# Nanobody changes at the interface with a stress responsive A/B barrel domain protein

The target was the Stress responsive A/B Barrel Domain protein from unclassified Candidatus Fermentibacteria.

Target sequence: MVRHVVMWKVRESGEPGAGPVNALRVKRALESLNGRIPGLKRLEVSVGRSSQPESSEIVLFSEFESMEALEGYREHPAHTAVLPIVRSVCSERRGVDYETD

Starting nanobody, numbered sequentially along the chain: EVQLVESGGGLVQPGGSLRLSCAASGRTLSRYDVAWFRQAPGQEREFVAGIDAGFGDKLYADSVRGRFTNSRDNSKNTLYLQMNSLRAEDTAVYYCAAIPSSTNYDTFKPEKMDYWGQGTLVTVSS

Here is the predicted structure of the unmutated complex.
Amino acid sequence: MVRHVVMWKVRESGEPGAGPVNALRVKRALESLNGRIPGLKRLEVSVGRSSQPESSEIVLFSEFESMEALEGYREHPAHTAVLPIVRSVCSERRGVDYETD
Amino acid sequence: EVQLVESGGGLVQPGGSLRLSCAASGRTLSRYDVAWFRQAPGQEREFVAGIDAGFGDKLYADSVRGRFTNSRDNSKNTLYLQMNSLRAEDTAVYYCAAIPSSTNYDTFKPEKMDYWGQGTLVTVSS
């Protein structure tokens, strides 16, 4: 199993309350990939409180059958179609891939 | 530091294909966010396709998705853009651009890029 974990910082918006709405757009777009990507076992997106003041974090947790499946996900048309939504909402990204039993 | 040289532009009929190359020198592109931009006469430079340095995620503008394929060959320090099903609206000067990778996720904009090539002209005409 390979885990792909990503955190994004939600972009500060000029409109009050836009952050939570935009985070839900990202969640729906990414979770729509479940059942559509070969070798994707699960993909969950959550919105959490950031350790940084006055910011929200979006966390993606995903599991793939293999590193090959994860690389296929990165190239998959369904995944590349949702990336513009993520980049429109988020200003920073950090992530890690690791193997597990 | 990083020098970028585009090639592969030319005249092509609608529905045709071209492959653009961007050869980099000075530093390896593996630690850079890299992208293709284009500028038609009288228009602002717009994002076409990109590859981030972190995960290697590929991004495409909506107008080219499904027709263009972006790729990077780290062993040749070269970025490629395969352009298929070309249309008249794809006519532009195409630029390769790069910026060192960071946690900043908002890098695929012209004003964010540190390094630019000189451009290669693509003309799609009947």
């Amino acid at each position: 199993m390979v885990r792909h974990v990503v955190m994004w910082k939600v972009r500060e918006s000029g409109e009050p309350g836009a952050g939570p709405v935009n985070a839900l757009r990202v969640k729906r777009a990414l979770e729509s990939l479940n059942g559509r990507i070969p070798g994707l076992k699960r993909l969950e997106v959550s919105v959490g409180r950031s350790s940084q003041p006055e910011s929200s974090e979006i966390v993606l947790f995903s599991e793939f059958e293999s590193m090959e499946a994860l690389e296929g996900y990165r190239e998959h048309p369904a995944h590349t179609a949702v990336l513009p939504i993520v980049r429109s909402v988020c200003s920073e990204r950090r992530g890690v891939d690791y193997e597990t039993d | 530091e990083v020098q970028l040289v585009e090639s592969g532009g030319g005249l092509v009929q609608p529905g045709g294909s071209l492959r653009l190359s961007c050869a980099a020198s000075g530093r390896t592109l593996s630690r850079y966010d890299v992208a293709w931009f284009r500028q038609a006469p009288g228009q602002e430079r717009e994002f076409v396709a990109g590859i981030d340095a972190g995960f290697g995620d590929k991004l495409y503008a909506d107008s080219v998705r499904g027709r263009f394929t972006n790729s990077r060959d780290n062993s040749k320090n070269t970025l490629y853009l395969q352009m298929n099903s070309l249309r008249a609206e794809d006519t532009a000067v195409y630029y390769c651009a790069a910026i060192p990778s960071s946690t900043n996720y908002d890098t695929f904009k012209p004003e964010k890029m540190d390094y630019w090539g000189q451009g290669t002209l693509v003309t799609v005409s009947s």

All structures and binding outcomes described here were predicted by computation, and none was measured.

## CDR2 near target V6 and R74

The first candidate, carrying the binder change F55Y, was predicted to bind worse than the starting design, which served as the reference. In CDR2, F55 had rested against target H4, V6, R74, R93 and G95, with a backbone hydrogen bond to R74. The added hydroxyl may have suited this partly nonpolar site poorly, but the candidate could not be placed reliably on the target.

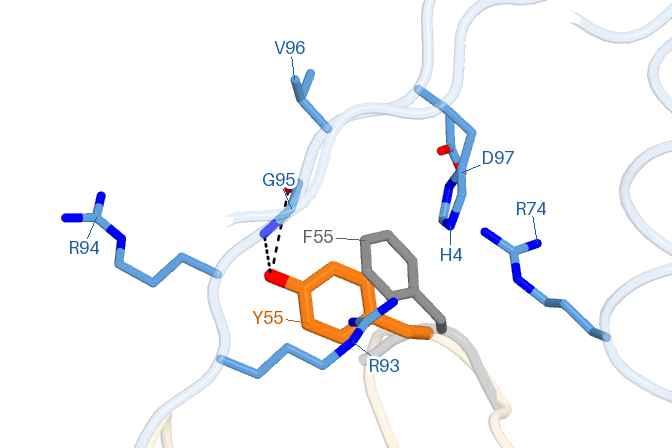
F55Y near target H4, R74, R93 and G95, with the old side chain in gray, the new one in orange and target residues in blue. Only one of the repeated predictions is pictured each time, with dashes for its possible hydrogen bonds; some don't hold up in repeat predictions, and the text doesn't count them.

G54K+F55L+K58S+Y105I was predicted to bind far worse and gave no dependable pose. It removed the lysine that had formed a salt bridge with target E75 and introduced a positive charge near target R93. It also replaced the CDR3 tyrosine that had nestled among target W8, V86, R87 and C90 through R93. Any of the changes could have contributed.

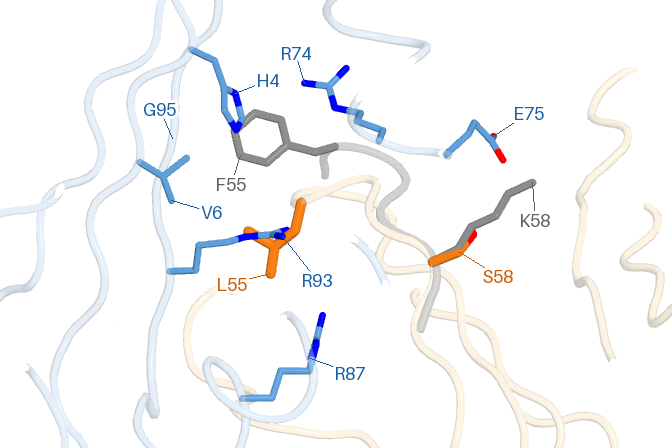
F55L and K58S laid onto the reference pose, near target V6, R74, E75 and R93.

With D52Q+F55L, predicted binding was worse. Binder D52, in CDR2, had formed salt bridges with target R87 and R93, which a neutral glutamine could not reproduce. Loss of charge was a plausible cause, although the pose was uncertain and this candidate did not separate the two changes.

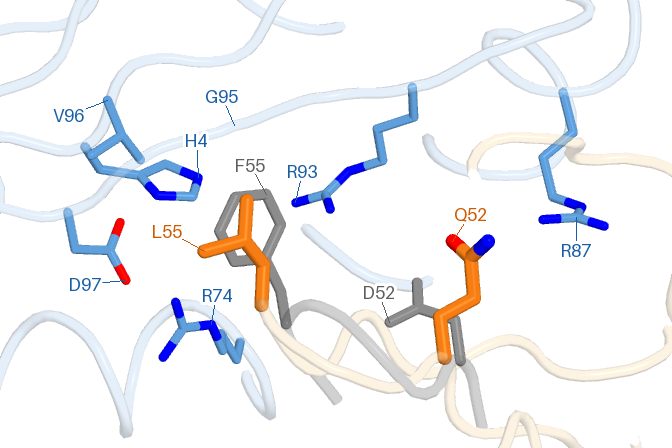
D52Q and F55L with target H4, R74, R87 and R93.

The A53G candidate was predicted to bind better and became the reference. Neither residue at this CDR2 position touched the target consistently, and binder R65 lost its packing against target A81, so the contacts did not explain the gain. Glycine may have let the loop adopt a more favorable shape.

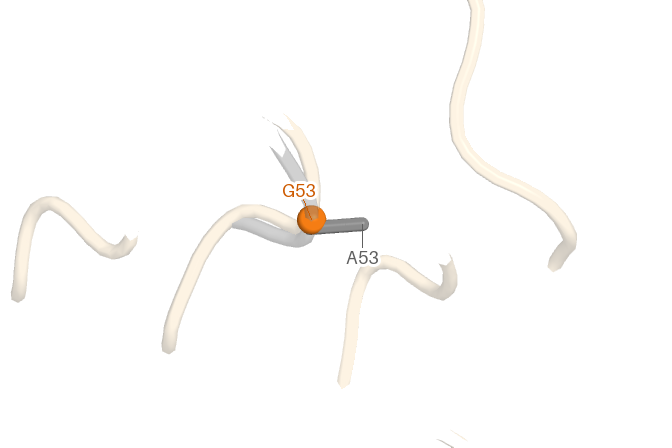
A53G, with no target residue close enough to be drawn.

On that background, F55L alone was predicted to bind better and was carried forward. Leucine kept the packing against target V6 and R93 and the backbone hydrogen bond to R74, but gave up the ring's packing against H4, R74, G95 and D97. Target R93 exchanged its salt bridge with binder D57 for one with D33 in CDR1 and gained a backbone hydrogen bond with binder S102, while D57 reached target H79.

A smaller nonpolar side chain may have allowed target R93 to settle among these partners. The result also cast suspicion on D52Q in the earlier pair, though that candidate had lacked A53G.

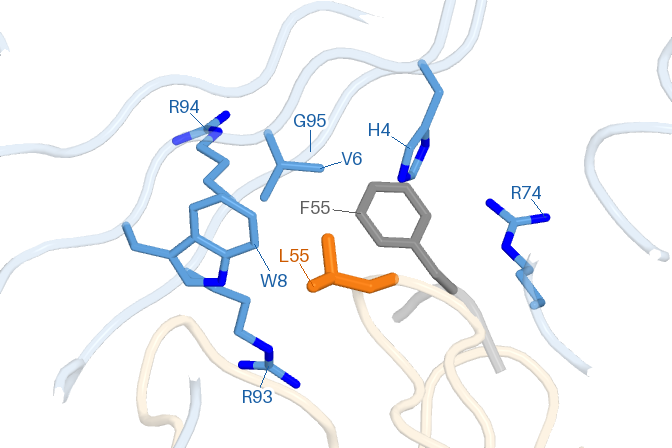
F55L among target H4, V6, R74, R93 and G95.

## Contacts along the target helices

K58L+L59I, both in CDR2, was predicted to bind better and became the next reference. Binder L58 still lay against target E75, without the former salt bridge, and I59 preserved the packing against target L83 and R87. Binder D57 lost its contact with target H79. The charge pair at E75 thus appeared dispensable, and the aliphatic side chains may have fitted the helical surface more closely, but neither change could be credited alone.

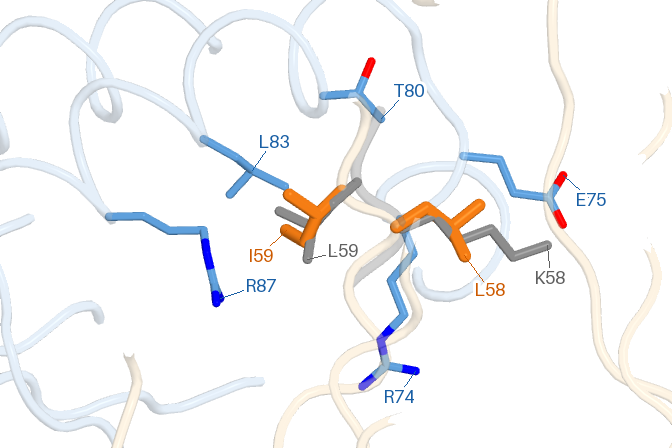
K58L and L59I beside target E75, T80, L83 and R87.

For L58I+Y105W, the prediction was far worse binding, with no reliable placement on the target. Binder Y105 had hydrogen-bonded to target W8 and made backbone hydrogen bonds to R87 and S91 within a closely packed site. Tryptophan, larger and lacking the hydroxyl, may not have fitted there, although altered branching at binder position 58 could also have mattered.

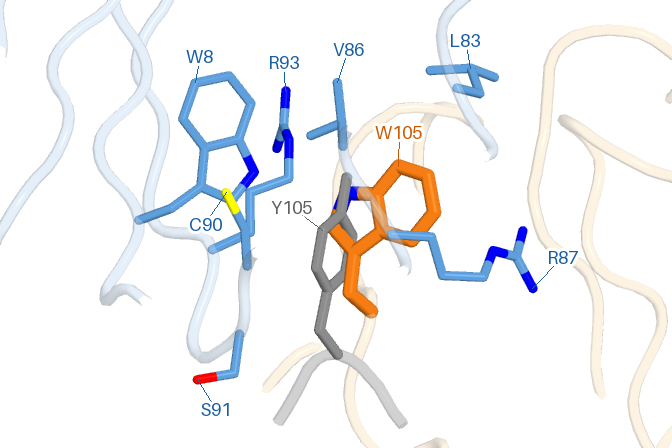
Y105W with target W8, V86, R87, C90, S91 and R93.

## Binder position 55 and its surroundings

The candidate G53A+G54W+L55E+N104S was predicted to bind far worse. Binder W54 lay against target R93 and G95, while E55 left the V6 site, hydrogen-bonding to target H79 and touching L83. In CDR3, S104 lost the backbone hydrogen bond that N104 had made to target R93.

Binder D33, L58 and I59 also lost their respective contacts with target R93, E75 and L83. New interactions, including a salt bridge from binder D57 to target R87, apparently did not compensate for this broad rearrangement.

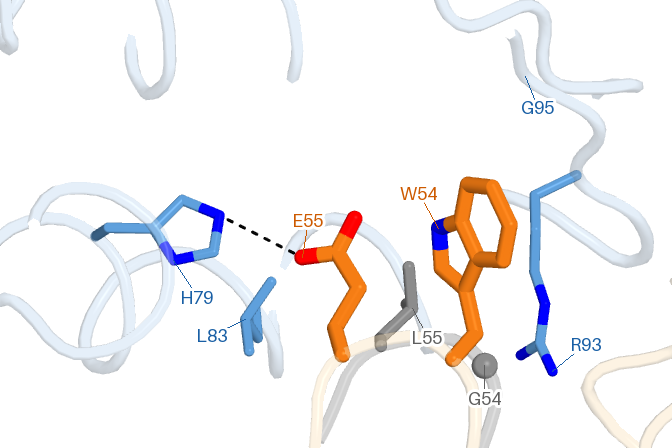
G54W and L55E near target H79, L83, R93 and G95, with the old binder laid onto the new pose.

L55Y gave far worse predicted binding. Tyrosine reached target G95 and hydrogen-bonded to its backbone, but no longer touched V6. Target R93 switched from binder D33 back to D57, binder D52 lost its salt bridge with target R87, and binder I59 parted from target L83. The extra hydrogen bond seemed a poor exchange for the disturbance around the larger ring.

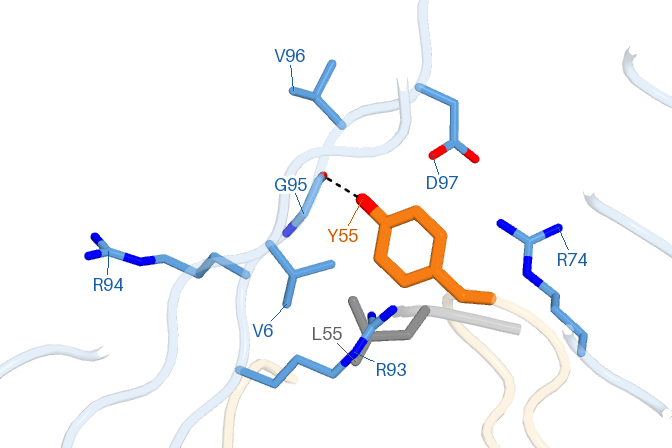
L55Y with target V6, R74, R93 and G95.

Tested alone, L55E was also predicted to bind far worse. Glutamate formed salt bridges with target R74 and R93, but lost the V6 contact and sat near the like charge of target D97. Binder D33 and D52 both lost their salt bridges with R93, suggesting that the new acid competed for an arginine that already had partners.

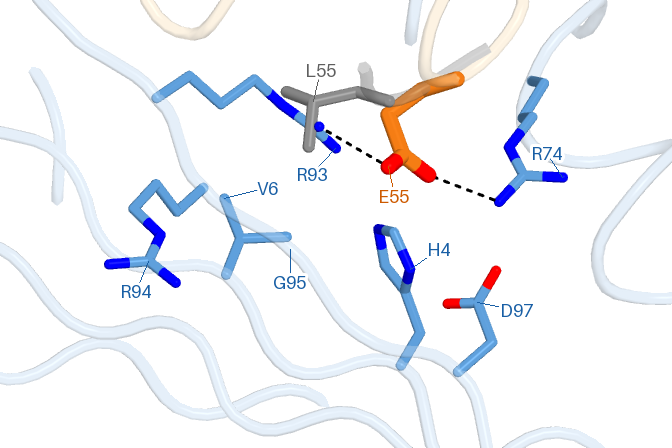
L55E among target V6, R74, R93 and D97.

## CDR3 along the target strand

T103S left predicted binding about the same, and the reference was retained. Either residue at this CDR3 position made the same backbone hydrogen bonds with target R93. Because the interaction ran through the main chain, the threonine methyl group probably contributed little.

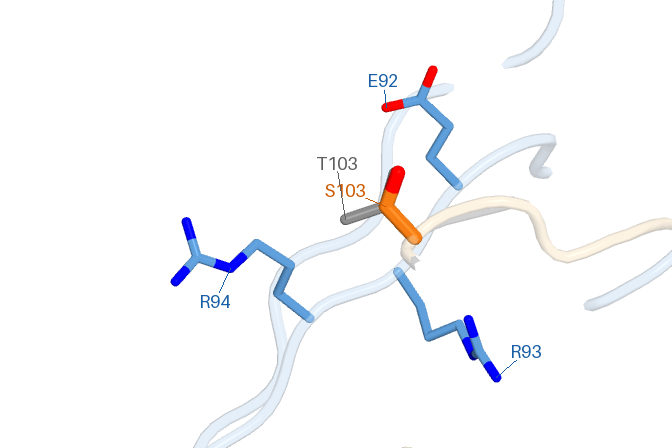
T103S beside target E92, R93 and R94.

The pair I59V+T103N was predicted to bind far worse. The shorter binder V59 no longer held steady contact with target L83 or R87, and N103 only grazed target R93, without the backbone hydrogen bonds. Helix packing and strand pairing were lost together, so their separate costs remained unknown.

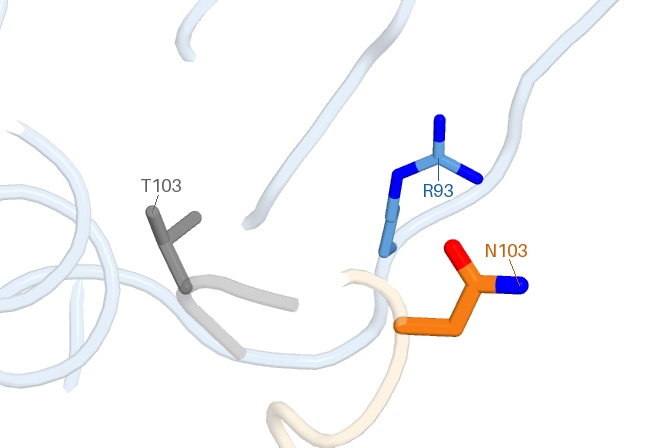
T103N beside target R93, with the old binder laid onto the new pose.

Predicted binding was far worse for L58W+S102W, whose position on the target could not be established. In the reference, binder L58 had leaned on target E75, and S102 had made a backbone hydrogen bond to target R93. A bulky indole may have crowded either site.

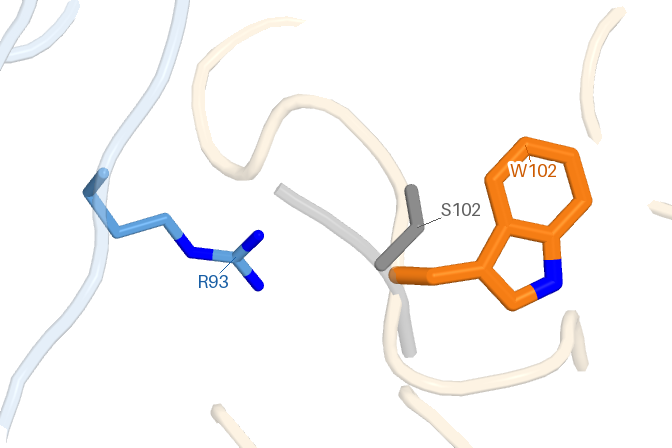
S102W laid onto the reference pose, next to target R93.

D57E+I59L+T103D+K112D was predicted to bind far worse and yielded no trustworthy pose. Binder D57 and I59 had both touched target L83, T103 had paired with the backbone of target R93, and binder K112 had made no lasting contact. The added negative charge brought no net benefit despite the target's arginines. Repulsion between binder D103 and target E92 was one possible cause among several.

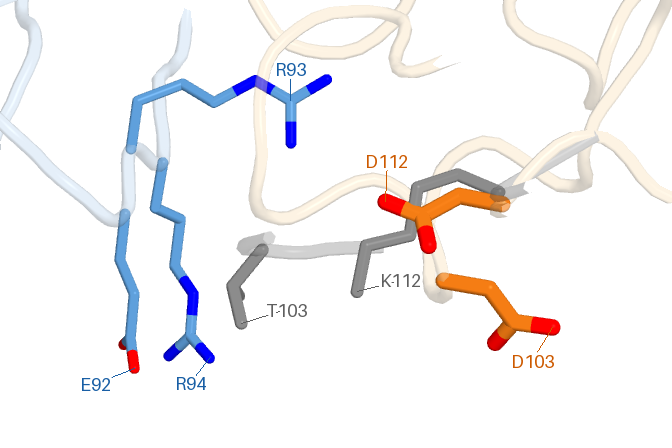
T103D and K112D laid onto the reference pose, with target E92, R93 and R94.

## Around target E75, R87 and R93

The single change L58F was predicted to bind far worse. It replaced the leucine lying against target E75 with a rigid aromatic ring, and no convincing pose emerged. Together with the earlier candidate containing L58W, this suggested limited room for large rings at that position.

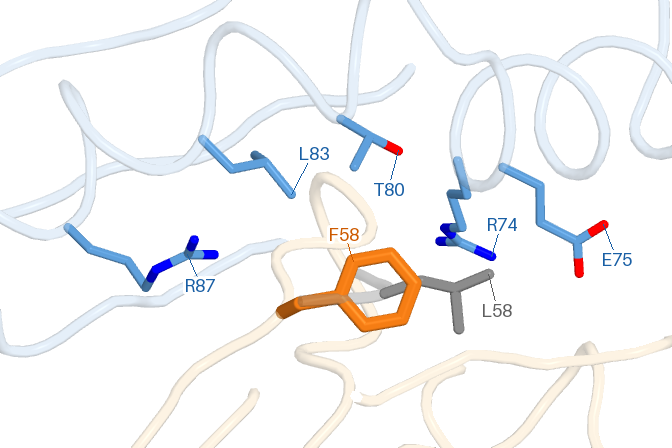
L58F near target R74, E75, T80 and L83.

With D52E, the nanobody was predicted to bind far worse, even though glutamate kept the salt bridges with target R87 and R93 and added packing against R93. That arginine lost its interactions with binder D33 and S102 and paired with D57 instead, while binder L55 shifted from target V6 to G95. One extra methylene appeared sufficient to displace the surrounding network.

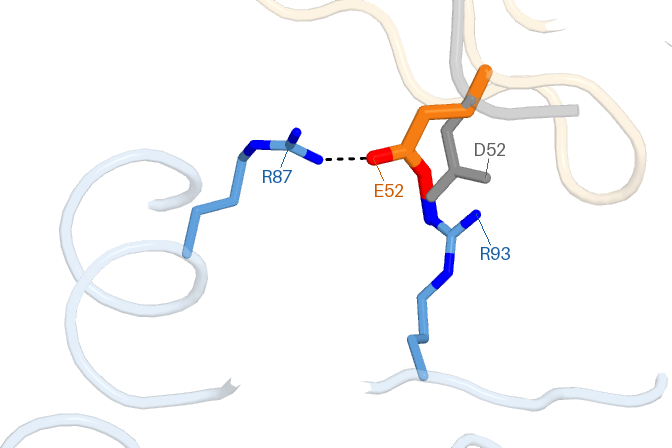
D52E with target R87 and R93.

G54L+P100E+S101A+S102T was predicted to bind better, and all four changes were kept. In CDR2, L54 packed against target R93, which glycine had scarcely reached. In CDR3, E100 made no steady contact, A101 brushed R93, and T102 kept the backbone hydrogen bond to it. Binder T103 lost a hydrogen bond to R93 but retained its main-chain pairing. Added packing against the arginine or release of the proline's constraint on the loop could have helped, but no change was tested alone.

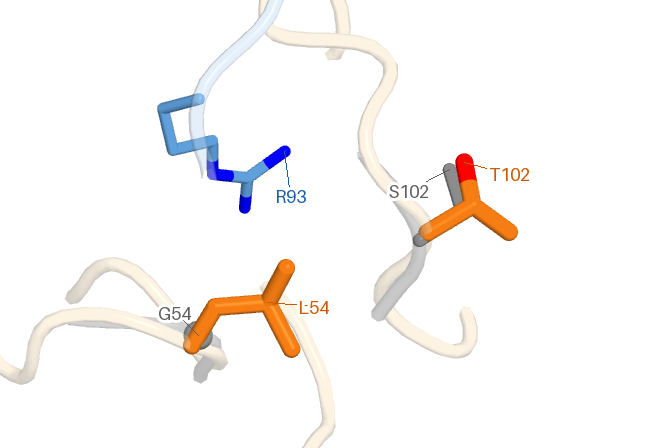
G54L and S102T beside target R93.

## The interface as a whole

The best design carried A53G+G54L+F55L+K58L+L59I+P100E+S101A+S102T. It was predicted to bind far better than the starting nanobody, and its interface was modelled with confidence.

Final sequence: EVQLVESGGGLVQPGGSLRLSCAASGRTLSRYDVAWFRQAPGQEREFVAGIDGLLGDLIYADSVRGRFTNSRDNSKNTLYLQMNSLRAEDTAVYYCAAIEATTNYDTFKPEKMDYWGQGTLVTVSS

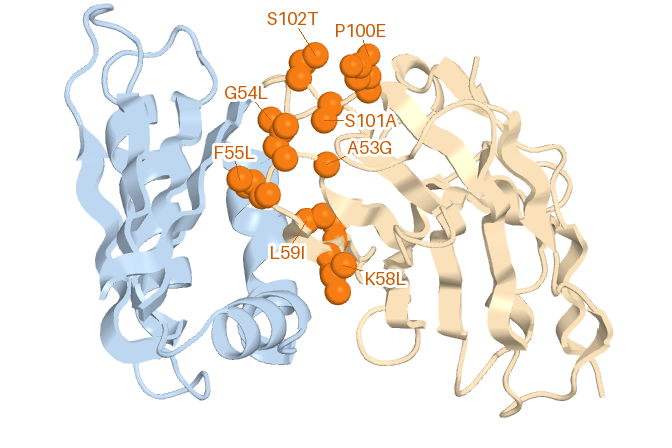
The whole final complex, with the target in pale blue, the binder in pale orange and side chains that differ from the start as orange spheres.

The predictions favored a binder organized around target R93. Aspartates at binder positions 33 and 52 paired with its charge, L54 and L55 packed against it, and CDR3 residues 102 to 104 made backbone hydrogen bonds to it. Binder D52 also bridged to target R87. Glycine was preferred to alanine at binder position 53, and either threonine or serine served at 103.

Along the target helices, the predictions favored medium-sized aliphatic side chains, with binder L58 against target E75 and I59 against target L83 and R87. Every reference kept binder Y105 in the site beside target W8, although that tyrosine was only ever replaced alongside other changes. Binder D106 paired with target R11, F108 lay against target R87, and framework residues Y60 and R65 touched target T80 and A81. Like D33, these four binder residues were never varied.

The predictions disfavored tyrosine or glutamate at binder position 55, phenylalanine at 58 and a longer acid at 52. Less certainly, because they appeared only in combinations, they also disfavored glutamine at 52, valine at 59, tryptophan at 58 or 102, and asparagine or aspartate at 103. Overall, they favored compact nonpolar packing that preserved the charge pairs around target R93 over new polar contacts that rearranged them.